Designing a minibinder against a Kribbella DUF5335 family protein

An exposed isoleucine marks this site on the target, a DUF5335 family protein from Kribbella sp. It sits on a strand, in a hydrophobic patch bordered by charged side chains. Every structure and outcome described here is computed, and none comes from a binding experiment.

Target sequence: MITTTTITEIEPDDWQAELDRLTWQHEGDYVTIEVVGASLGDQVEVDRLPFAYVTYDHKADTALIVVGGTTARLPVALRHLITRPVKVVIDQEADSLLITDSDDTTTVVRFYRGE

Starting minibinder, 79 residues: MSEKEKKIKILEEFLEMITKVVKEAKRASDRVKAIQLNLAVADLLDNPGKEKEILKLIEELGIDKDSKEYKKFMKYLYN

Backbone model:
Amino acid sequence: MITTTTITEIEPDDWQAELDRLTWQHEGDYVTIEVVGASLGDQVEVDRLPFAYVTYDHKADTALIVVGGTTARLPVALRHLITRPVKVVIDQEADSLLITDSDDTTTVVRFYRGE
Amino acid sequence: MSEKEKKIKILEEFLEMITKVVKEAKRASDRVKAIQLNLAVADLLDNPGKEKEILKLIEELGIDKDSKEYKKFMKYLYN
């Protein structure tokens, strides 16, 4: 049995609870969201904007990451939808969340503390 | 130290090196590959069929082949 304590693949039955925990842990944080796919390469979707929440909807088999503005002038939330996720990985040391879908596209979320 | 404990130590040292690669990766695609490598190496004692995937990822990431950790790991794979 080999363990590294910083990188954990989350069992599907635990996805909703663990993503809710991440939402709580990172209240007030900022995020960068990048999408990596075989045909797309690296694409930055969000560059250090306010984190609202991340969740998994078991009935829809869909993960959702919501990024929101905090000002009345720009109250727009970005919604990043991931259908049919197959792998959820949390890297505690790097404050990262990776969600891979059935098309082998990986969404990489990095959390930054509000400094 | 038992044979199993020696193998575990070799893998742990290689995993420490890989963890640094994950932390230092600037490109998201490299970070994803480094995490895939980490998970595959961590699972290797229990699921030995991942060697080809591991070698591919090592090459794609440009892992330092002169490092002590890499050399010990490669000896592990061939034994």

That isoleucine is target Ile7, initially covered by Ile35, Asn38 and Leu39 of binder helix 2. The beginning of this helix hydrogen bonds to target Asp42, while helix 1 lies against target Ile2. All edits are to the binder, and each variant is compared with the parent, the best design so far.

The edit p.Ile8Arg, in helix 1, is predicted to be neutral. Isoleucine rests against target Ile2 and arginine only grazes it, which suggests that this contact contributes little. The parent stays.

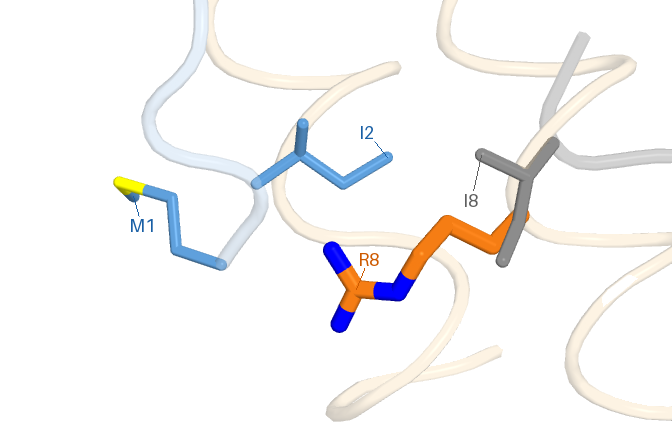
The edit p.Ile8Arg beside target Met1 and Ile2, with the old side chain gray, the new one orange and target residues blue. Here and below, any dashes link polar atoms that lie close in one sampled model; the text goes by what most predictions agree on, which may be fewer bonds.

A variant combining p.Lys23Arg in helix 1 with p.Asn38Tyr in helix 2 is predicted to bind better. Lysine hardly reaches target Glu93, whereas arginine forms salt bridges with target Asp91 and Glu93 and lies against Ala94. Tyrosine keeps the contact with target Ile7 and adds Thr5. Either edit could supply the gain, and both are carried forward.

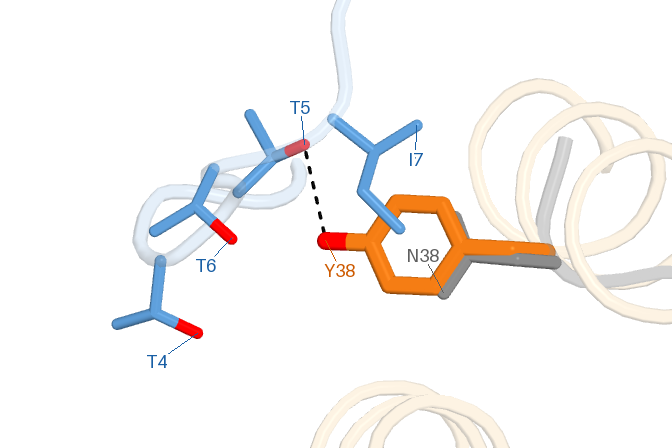
The edit p.Asn38Tyr beside target Thr4, Thr5, Thr6 and Ile7.

Together, p.Arg23Tyr, p.Ile35Met and p.Gln36Trp are predicted to be deleterious. Methionine retains the contacts with target Ile7 and Leu98, and tryptophan covers target Lys87, Val89 and Leu98, where glutamine only skimmed Lys87. Tyrosine, however, gives up the salt bridges of binder Arg23, a loss that may outweigh the added packing. None is kept.

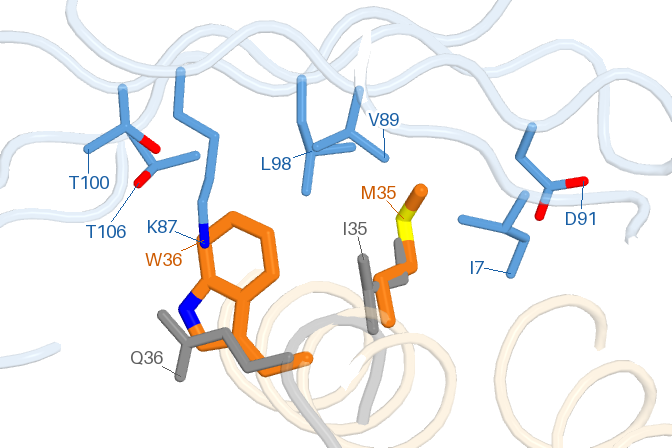
The edits p.Ile35Met and p.Gln36Trp near target Ile7, Lys87, Val89 and Leu98.

On its own, p.Tyr38Met is predicted to be beneficial. Methionine holds on to target Ile7 but lets go of Thr5. Elsewhere, binder Arg31 gains a hydrogen bond to target Ser96, and binder Ala28 loses its packing against target Glu34. The flexible side chain may let the helix settle differently. Met38 enters the parent.

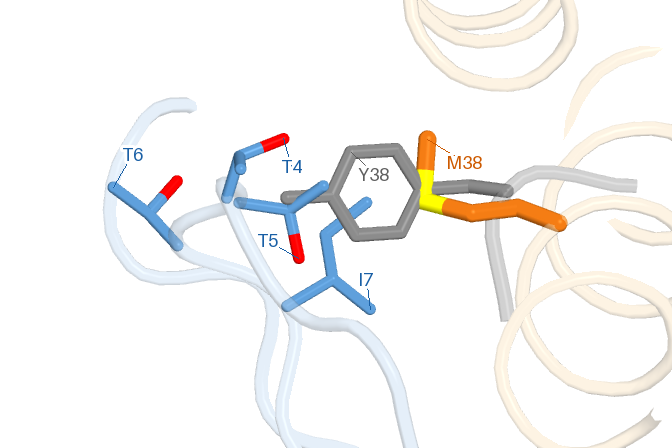
The edit p.Tyr38Met alongside target Thr4 through Ile7.

With p.Ile35Arg, the design is predicted to bind far worse. Isoleucine sits against target Ile7 and Leu98, and the arginine variant cannot be placed reliably on the target. Forcing a charge into this hydrophobic patch is the likely problem. Ile35 stays.

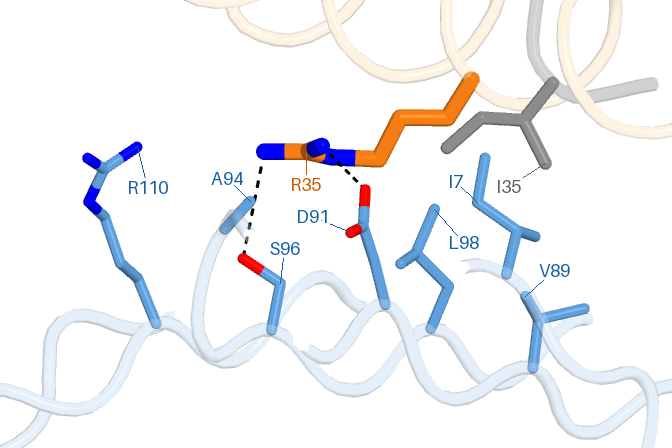
The edit p.Ile35Arg with target Ile7, Val89, Asp91 and Leu98.

The loop edit p.Arg27Met is predicted to be harmless. Both side chains only brush target Asp42. Binder Arg31 trades its hydrogen bond to target Ser96 for a salt bridge to target Glu34, perhaps an even exchange. The parent is unchanged.

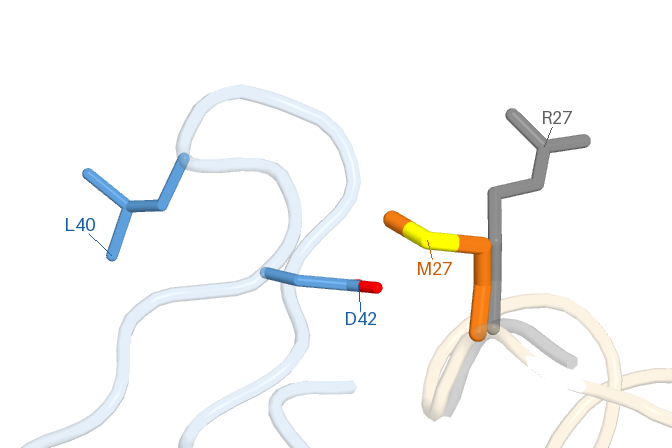
The edit p.Arg27Met near target Leu40 and Asp42.

In helix 1, p.Leu15His is predicted to be neutral. Leucine's packing against target Ile2 gives way to glancing contacts from Ile2 to Thr5. This edge of the interface seems to tolerate a more polar residue, but the parent keeps leucine.

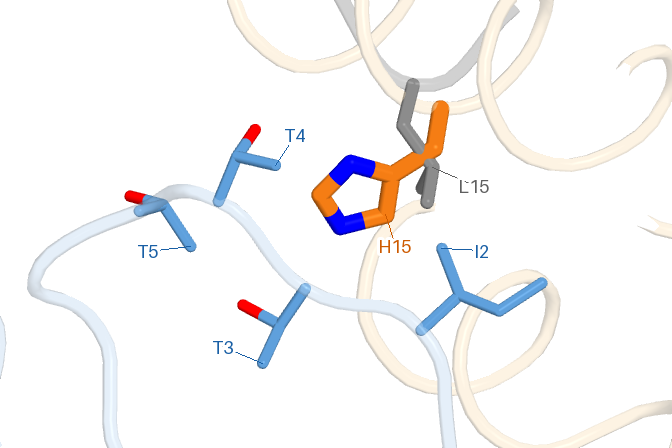
The edit p.Leu15His alongside target Ile2 through Thr5.

The variant carrying p.Arg31Lys in helix 2 is predicted to bind worse. Arginine hydrogen bonds to target Ser96, close to the like charge of target Arg110, while lysine instead pairs with target Asp91. Binder Val22 and Ala28 gain contacts, but binder Ile35 loses target Ile7 and binder Leu39 loses target Val89. The new salt bridge may not repay that loosened packing, and the edit is dropped.

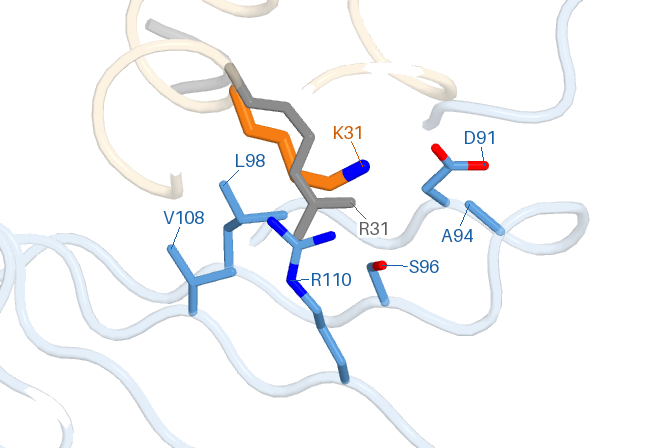
The edit p.Arg31Lys among target Asp91, Ser96, Leu98 and Arg110.

The combination of p.Leu15Tyr, p.Arg31Met and p.Met38Leu is predicted to be neutral. Position 15 moves from target Ile2 to a hydrogen bond with target Thr4, and position 38 remains on target Ile7. Binder Met31 removes the like charge near target Arg110 but also the bond to target Ser96. Binder Ile35 shifts from target Ile7 to Val89, which binder Leu39 no longer contacts. Gains and losses may cancel, and the parent stands.

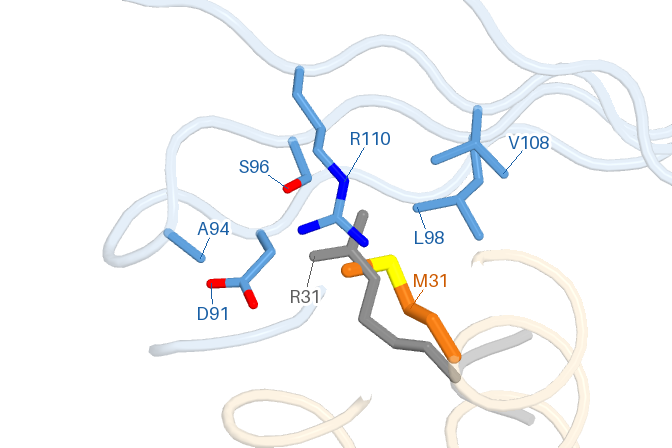
The edit p.Arg31Met among target Ser96, Leu98, Val108 and Arg110.

Pairing p.Ala28Tyr with p.Asp46Leu, at opposite ends of helix 2, is predicted to be very harmful. In the parent, the Ala28 backbone hydrogen bonds to target Asp42, and Asp46 just reaches target Met1. The variant has no dependable bound arrangement. Tyrosine may be too bulky here, though the two effects cannot be separated. Both edits are discarded.

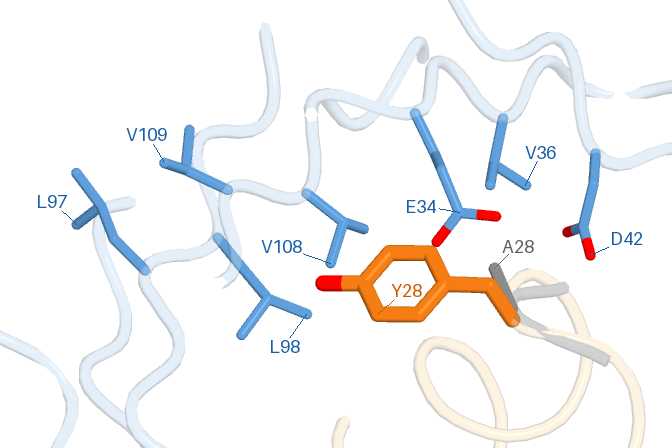
The edit p.Ala28Tyr laid onto the parent's pose, near target Glu34, Val36, Asp42 and Val108.

The helix 1 edit p.Thr19Leu is predicted to be helpful. Threonine has no persistent target contact, and leucine only grazes target Ile7. It may extend the binder's hydrophobic face, but so light a contact does not really explain the gain. Leu19 is carried forward.

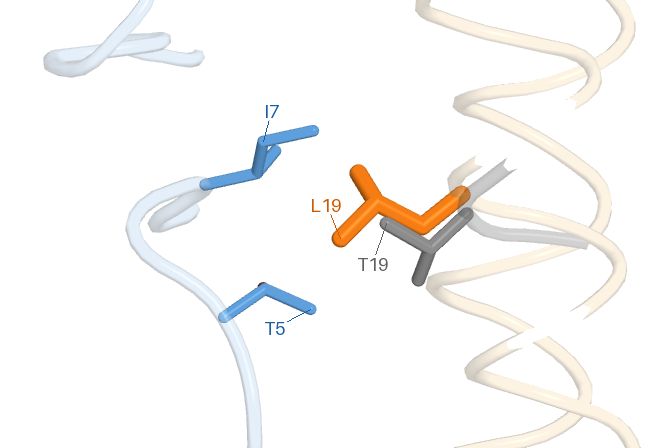
The edit p.Thr19Leu near target Thr5 and Ile7.

A variant with p.Ile8Val, p.Arg27Val and p.Ala42Val is predicted to bind worse. Position 8 loosens against target Ile2, and position 27 still only skims target Asp42. In helix 2, position 42 loses a backbone-to-backbone hydrogen bond with target Ile2, although binder Leu45 gains packing there. Branched valine may hold the backbones apart, but this is not tested alone. The parent stays.

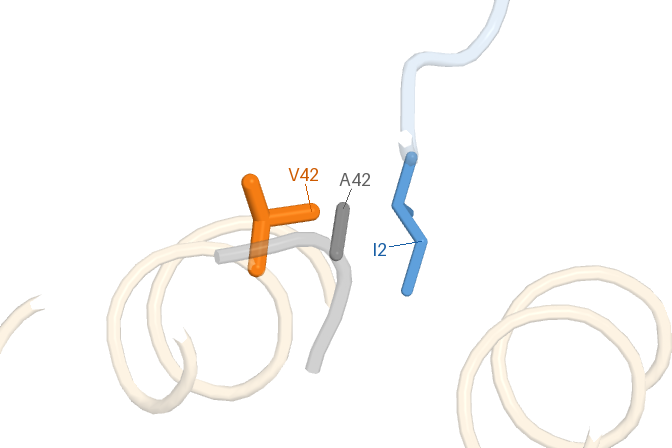
The edit p.Ala42Val beside target Ile2.

Made together, p.Leu19Phe and p.Arg27Glu are predicted to be deleterious. Phenylalanine meets target Ile7 more fully than leucine does, but glutamate brings a negative charge close to target Asp42. Binder Arg31 also loses its bond to target Ser96 and the salt bridge it makes with target Asp91 in this parent. These polar costs may dominate, and neither edit is kept.

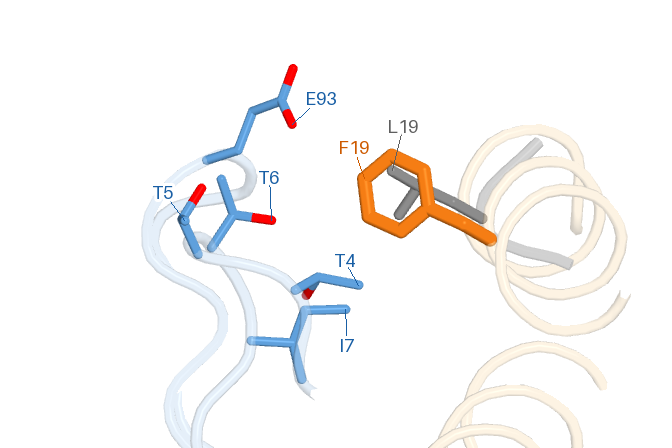
The edit p.Leu19Phe with target Thr5, Ile7 and Glu93.

The set p.Val32Tyr, p.Met38Trp and p.Asp46Ile, all in helix 2, is predicted to be strongly deleterious. In the parent, Val32 fits against target Val36 and Thr106, Met38 meets target Ile7, and Asp46 hydrogen bonds to the backbone of target Met1. No trustworthy complex emerges for the variant. Crowding by the rings and loss of the hydrogen bond are both plausible causes. The set is rejected.

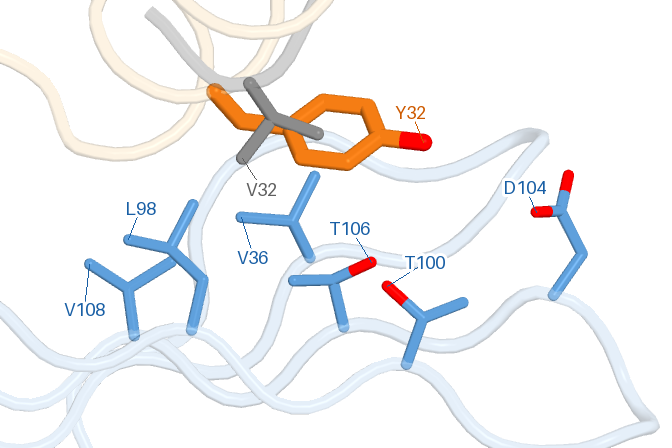
The edit p.Val32Tyr among target Val36, Leu98, Thr106 and Val108.

With p.Arg31Tyr, p.Gln36Met and p.Met38Tyr, the design is predicted to bind far better. Binder Tyr31 hydrogen bonds to target Asp91 and Ser96, arginine's former partners, and lies against target Leu98, Val108 and Arg110 without a repelling charge. Binder Met36 rests on target Lys87, whereas glutamine only brushed target Asp104. Position 38 stays on target Ile7, now joined by binder Leu39. The chemistry of Tyr31 is an attractive explanation, but no variant isolates it. All three edits enter the parent.

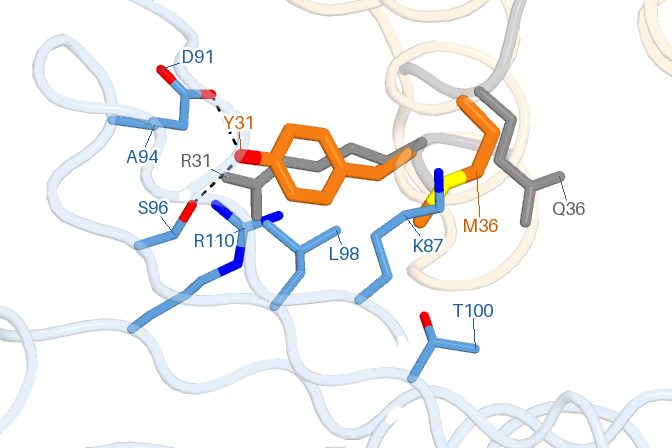
The edits p.Arg31Tyr and p.Gln36Met with target Lys87, Asp91, Ser96, Leu98 and Arg110.

Adding p.Ala28Pro and p.Ala40Leu in helix 2 is predicted to be harmless. Proline keeps the contact with target Glu34 and replaces the backbone hydrogen bond to target Asp42 with packing. Helices often accept proline at their beginning, which may explain the tolerance. Position 40 has no lasting target contact either way. Neither edit is retained.

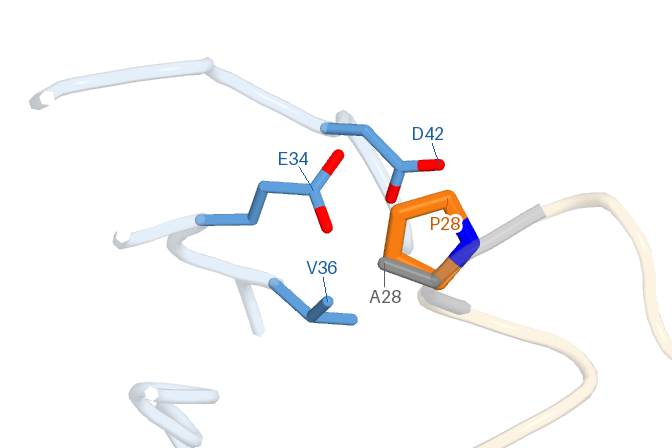
The edit p.Ala28Pro near target Glu34, Val36 and Asp42.

The pair p.Arg23Glu and p.Ile35Val is predicted to be harmful. Reversing the charge at position 23 removes the salt bridges to target Asp91 and Glu93 and leaves no stable contact. Valine still reaches target Ile7 and Leu98, so the lost charge pairing is the likelier cause, though the smaller side chain may contribute. The parent stands.

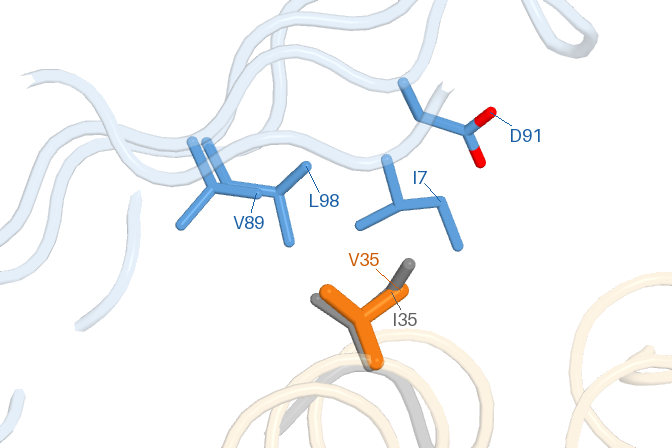
The edit p.Ile35Val among target Ile7, Val89, Asp91 and Leu98.

The edit p.Ile8Leu is predicted to be neutral. Leucine settles against target Ile2, which isoleucine only grazes in this parent, while binder Ser29 loses its backbone hydrogen bond to target Asp42. These changes may offset each other, and the edit is not adopted.

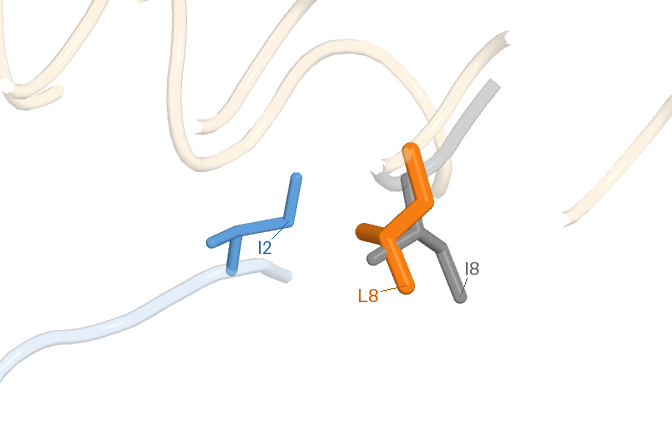
The edit p.Ile8Leu beside target Ile2.

The best design overall carries p.Thr19Leu, p.Lys23Arg, p.Arg31Tyr, p.Gln36Met and p.Asn38Tyr. It is predicted to bind far better than the starting design, and its interface is modelled with confidence.

Final sequence: MSEKEKKIKILEEFLEMILKVVREAKRASDYVKAIMLYLAVADLLDNPGKEKEILKLIEELGIDKDSKEYKKFMKYLYN

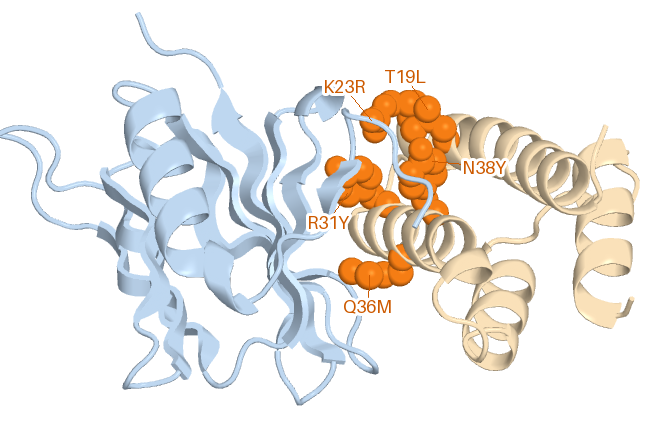
The whole final complex, with the target pale blue, the binder pale orange and side chains that differ from the start as orange spheres.

The predictions favor a binder whose helix 2 covers the target's hydrophobic strands, with Ile35 on target Ile7 and Leu98, Leu39 on target Ile7 and Val89, and Val32 on target Val36 and Thr106. At the polar border, they favor binder Arg23 facing target Asp91 and Glu93, binder Tyr31 combining packing with hydrogen bonds, and binder Met36 along target Lys87, although each arrives with other edits. Near target Ile7, leucine suits binder position 19. Position 38 accepts methionine or tyrosine, with methionine preferred in the only direct comparison. Binder positions 8 and 15 appear permissive.

The predictions argue against arginine at binder position 35 and lysine at 31. Less certainly, because the edits come in groups, they disfavor losing the positive charge at 23, placing an acid at 27 near target Asp42, putting large rings at 28 or 32, branching at 42, and replacing Asp46 with a hydrophobic residue.